Mutations in a minibinder against guanylate kinase

An arginine projecting from a target loop, met by both acidic and aliphatic side chains of the starting binder, marked this site on guanylate kinase from the Terrabacteria group. The site also included aromatic strand residues, a glycine-rich loop and arginine-rich helices. All structures and outcomes for the 90-residue minibinder were computed, not measured.

Target sequence: MKNLKKLIIITGPSGVGKGTVIKELLDRNKDIWLSISATTRNPRVGEKDDLNYYFIGEERFKDMIDKKEFLEWAQFAGNYYGTPLSTVNEKIEKGFIVLLEIEVEGAKQIKEKFPESLSIFLLPPSKEELEKRIRNRGTEKEEAIDRRLSRANYEIASSNQFDFVLTNHDVDETVKEVLKIIKS

Starting binder sequence: MNEKDKKEALEFLQWAKEELLADEEGRNRSADMLIDFVELYMRQIKEGKDPLKIMEKLVEYLEGINSVQNPLLIKIYQKAVKLADEFKKN

Design 1. The binding prediction for D36E+N66D was a loss relative to the start. In binder helix 2, Asp36 had formed a salt bridge with the target's loop arginine, Arg44, and hydrogen bonds with its Asn79 and Tyr81. The longer Glu36 kept the hydrogen bonds but paired with target Arg41 instead. In a binder loop, Asp66 engaged target Lys18 and the Gly15 backbone, while the adjacent Ile65 left target Ser14. Either mutation could have been responsible, and neither was kept.

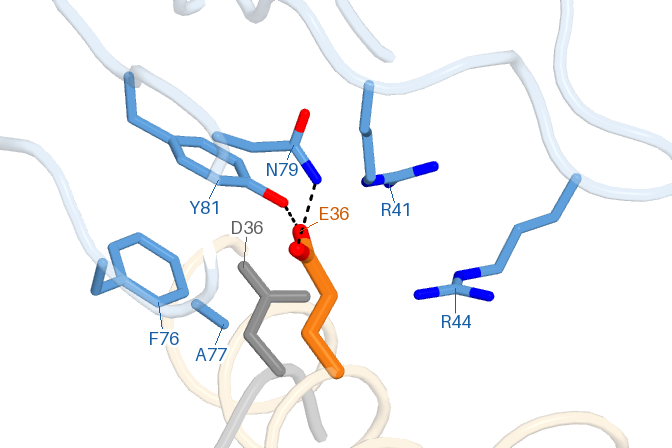
D36E, with the old side chain in gray, the new one in orange and target residues, including Arg41, Arg44, Asn79 and Tyr81, in blue. Here and below, any dashes link polar atoms that lie close in one sampled model; a bond that most other predictions lack is treated as absent in the text.

Design 2. Swapping in D36Y was predicted to leave a far weaker binder. The tyrosine could not be placed reliably, so its contacts were unknown. A bulky, uncharged ring presumably suited the polar niche between target Arg44, Asn79 and Tyr81 poorly. Asp36 stayed.

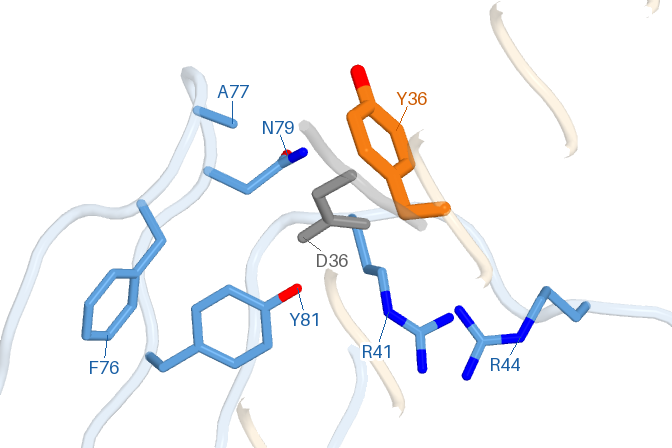
D36Y, shown with target Arg41, Arg44, Asn79 and Tyr81.

Design 3. L34F helped predicted binding. Leu34, in binder helix 2, had made no lasting contact with the target, and Phe34 only grazed target Phe76. Elsewhere, binder Val68 gained packing against target Ile134. So little direct contact hardly explained the gain, although the larger ring may have adjusted how the helix sat. This design became the running best.

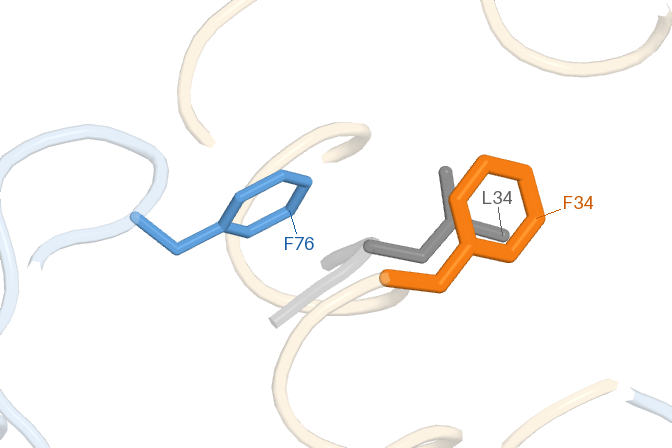
L34F, shown with target Phe76.

Design 4. Carrying R27H+Q78D, the binder was expected to bind about as well as the running best. The binder's loop residue Arg27 had formed a salt bridge with target Glu47, whereas His27 held no stable contact. In binder helix 4, Asp78 turned a marginal contact with target Arg137 into a salt bridge, but binder Val68 and Ile74 lost their packing against target Leu130 and Arg137, respectively. Gains and losses may have cancelled, and the pair was not retained.

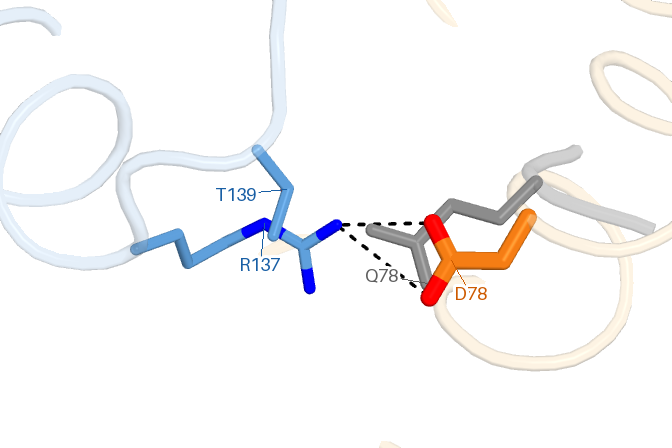
Q78D, shown with target Arg137 and Thr139.

Design 5. With Q69L, the complex was predicted to form more readily. Gln69, in the binder loop between helices 3 and 4, had only skimmed the target. Leu69 settled against target Pro13, Gly15, Val16, Pro124, Pro125 and Leu130, a largely nonpolar surface that probably suited a hydrocarbon better than an amide. Binder Asn28 and Asn70 also gained hydrogen bonds to target Glu101 and Ser14, while binder Val68 lost packing against target Leu130 and binder Tyr77 lost a hydrogen bond to target Glu140. Q69L was carried forward with L34F.

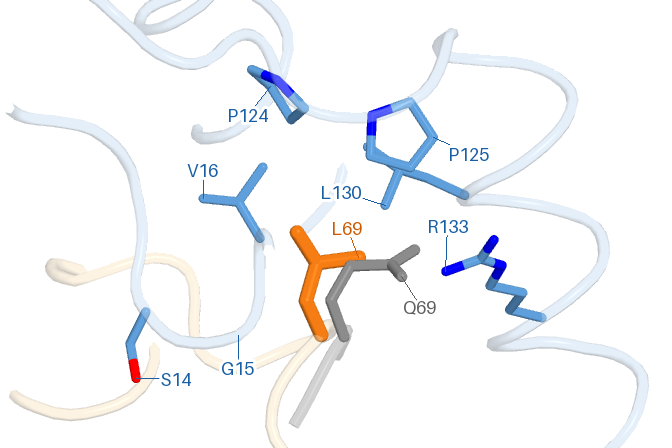
Q69L, shown with target Gly15, Val16, Pro124, Pro125 and Leu130.

Design 6. The binding prediction for Y61V was essentially no change. Tyr61, in binder helix 3, had rested against target Phe76, and the shorter valine made no consistent contact. That aromatic contact appeared dispensable, perhaps because binder helix 2 also covered the same ring. The running best kept Tyr61.

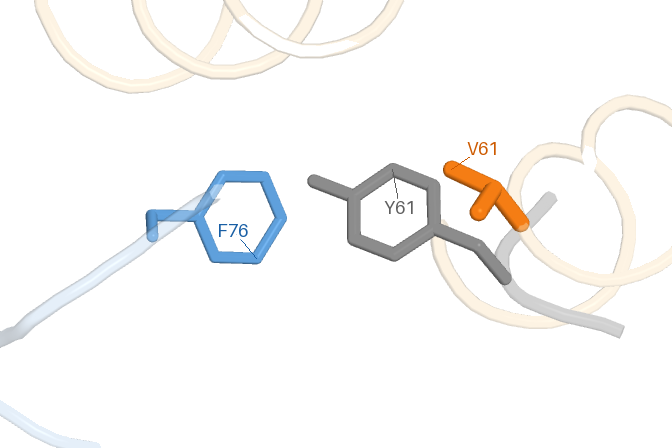
Y61V, shown with target Phe76.

Design 7. Swapping in R27F+R29G left a far weaker predicted binder. From binder helix 2, Arg29 had formed a hydrogen bond with target Ser37 and a salt bridge with Glu72, and had lain against Tyr81 and Ile102. Glycine gave up all of this and may also have loosened the helix. Binder Phe27 lost the salt bridge to target Glu47 and merely brushed Glu101. New contacts from binder Asp32 and Asp36 did not compensate. The tolerance of His27 in design 4 pointed toward R29G as the larger cost, but neither mutation was tested alone. Both were dropped.

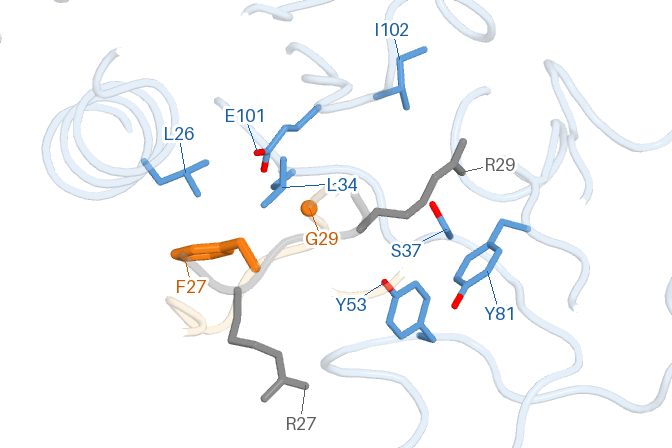
R27F+R29G, shown with target Ser37, Tyr53, Tyr81, Glu101 and Ile102.

Design 8. F37L+I74E improved modelled binding. In binder helix 2, Leu37 lay against target Phe76 and Ala77, as phenylalanine had. In helix 4, Glu74 preserved isoleucine's packing against target Arg137 and added salt bridges to Arg137 and Arg148, despite the nearby negative charge of target Glu140. Packing also shifted at binder Glu63, Val68 and Leu69. Charge pairing with the arginine-rich helices was a plausible explanation, although the two mutations were never separated. Both joined the running best.

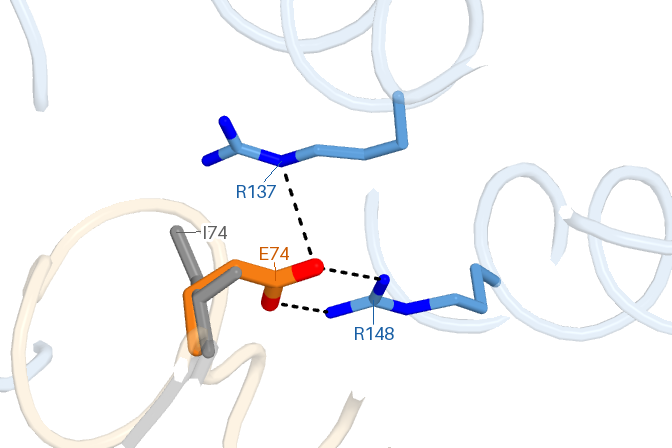
I74E, shown with target Arg137 and Arg148.

Design 9. With D36S, the complex was expected to form less readily. In the running best, Asp36 formed salt bridges with target Arg41 and Arg44 and hydrogen bonds with Asn79 and Tyr81. Serine offered only hydrogen bonds to Arg44 and Tyr81. Polar contacts rearranged elsewhere, and binder Glu74 lost its salt bridge to target Arg137. Together with designs 1 and 2, this suggested that the position needed both negative charge and a short reach. Asp36 was retained.

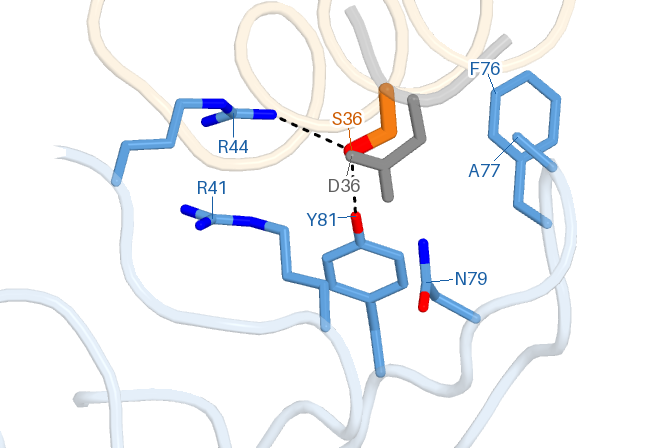
D36S, shown with target Arg41, Arg44, Asn79 and Tyr81.

Design 10. Carrying D32N, the binder was predicted to be weaker than the running best. Asp32, in binder helix 2, had formed a salt bridge with target Arg41 and a hydrogen bond with Tyr53. The similarly sized Asn32 hydrogen-bonded to Arg41, Arg44 and Tyr53, but the ion pair was gone, as was that between binder Arg27 and target Glu47. Neutral hydrogen bonds apparently could not replace the charge, and the mutation was discarded.

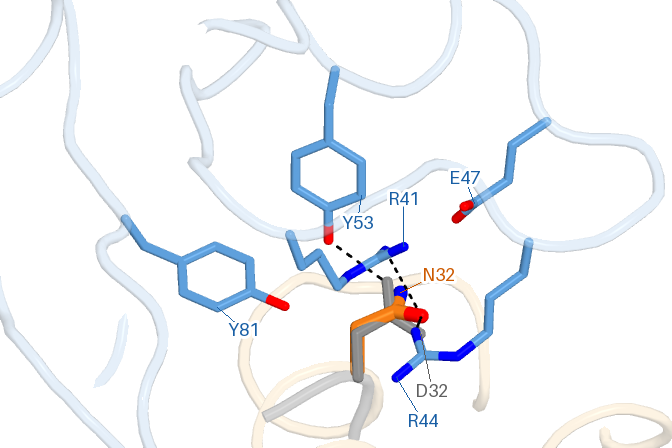
D32N, shown with target Arg41, Arg44, Glu47 and Tyr53.

Design 11. The binding prediction for E60W was no appreciable change. Glu60, in binder helix 3, had no persistent target partner. Trp60 lay against target Arg147 and Arg151, with a backbone hydrogen bond to the latter. The contacts did not explain why this added surface brought no benefit. E60W was not carried forward.

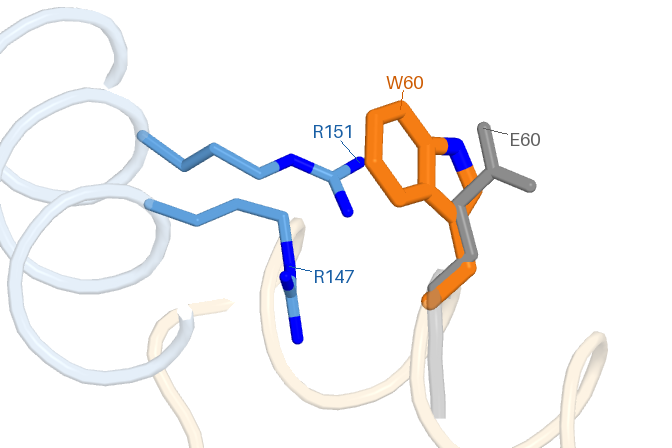
E60W, shown with target Arg147 and Arg151.

Design 12. Swapping in E39Q was predicted to leave an about equally good binder. Glu39, in binder helix 2, had formed a salt bridge with target Arg44, which Gln39 scarcely reached. Binder Asp32 gained a salt bridge to that arginine and may have covered the loss. The running best was unchanged.

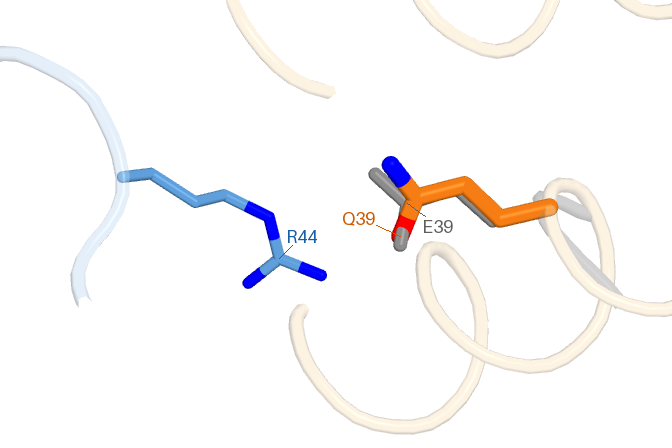
E39Q, shown with target Arg44.

Design 13. M33H+E39Q severely hurt predicted binding. Because E39Q alone had been neutral, M33H was the likely cause. Met33, in binder helix 2, had nestled against target Phe76, Tyr81 and Glu103. Histidine kept these neighbors and added a hydrogen bond to Glu103, but binder Asn28 and Asn70 lost theirs to target Glu101 and Ser14. A rigid, polar ring probably fitted the aromatic patch less well than flexible, nonpolar methionine. Neither mutation was kept.

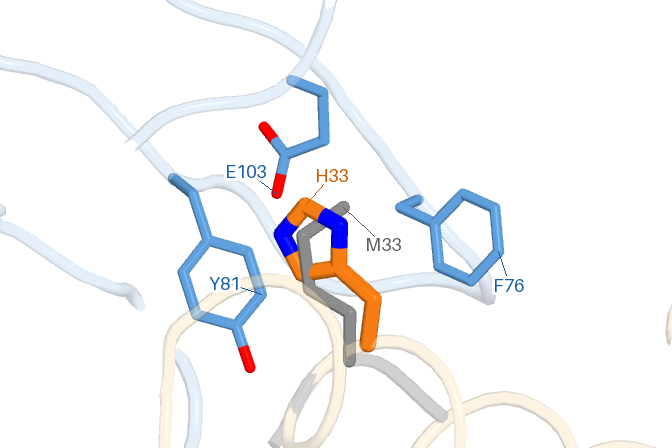
M33H, shown with target Phe76, Tyr81 and Glu103.

Design 14. Carrying V68A, the binder was computed to bind much like the running best. The binder's loop residue Val68 had leaned on target Arg133 and Ile134. Alanine kept the Ile134 contact and gained a backbone hydrogen bond to target Arg137, which may have offset the reduced packing. Val68 remained.

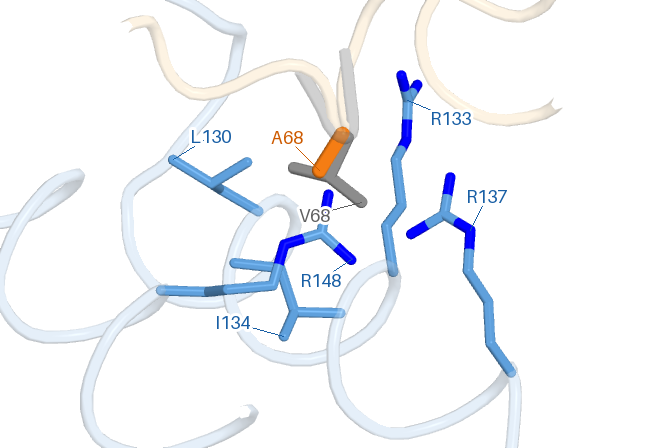
V68A, shown with target Arg133, Ile134 and Arg137.

Design 15. With E63R, the complex was predicted to form less readily. Glu63, in binder helix 3, had formed a salt bridge with target Arg147 and rested against Arg148. Arg63 instead put a positive charge beside Arg147, probably turning attraction into repulsion. Binder Arg29 and Met33 also lost packing against target Ile102 and Glu103, respectively. The mutation was dropped.

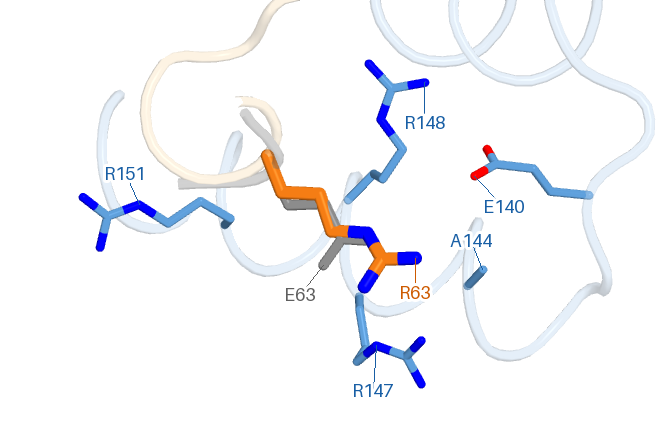
E63R, shown with target Arg147, Arg148 and Arg151.

The best design overall was design 8, which carried L34F+F37L+Q69L+I74E. Its predicted binding was far better than that of the start, and its interface was modelled with confidence.

Final binder sequence: MNEKDKKEALEFLQWAKEELLADEEGRNRSADMFIDLVELYMRQIKEGKDPLKIMEKLVEYLEGINSVLNPLLEKIYQKAVKLADEFKKN

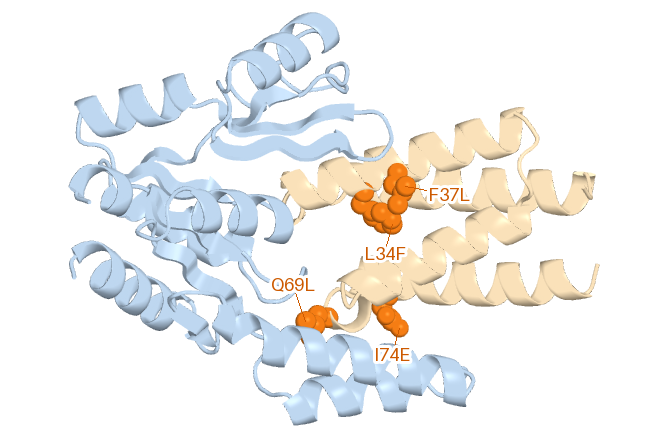
The whole final complex, with the target in pale blue, the binder in pale orange and the side chains that differ from the start as orange spheres.

The predictions favored an interface anchored by binder helix 2, with short acidic side chains at positions 32 and 36 facing target Arg41 and Arg44, and flexible, nonpolar Met33 against target Phe76 and Tyr81. In the same helix they preferred phenylalanine to leucine at 34 and, less certainly, favored arginine at 29 reaching target Glu72. Elsewhere they favored leucine at binder position 69 against the target's nonpolar loop surface, and glutamate at 63 facing target Arg147. Binder Glu74, tested only together with Leu37, probably suited the same arginine-rich helices.

Binder positions 39, 60, 61 and 68 tolerated the substitutions tried, without predicted benefit. The predictions argued against neutralizing binder Asp32 or Asp36, placing a bulky ring at 36 or a polar ring at 33, removing Arg27 and Arg29 together, and presenting a positive charge to target Arg147.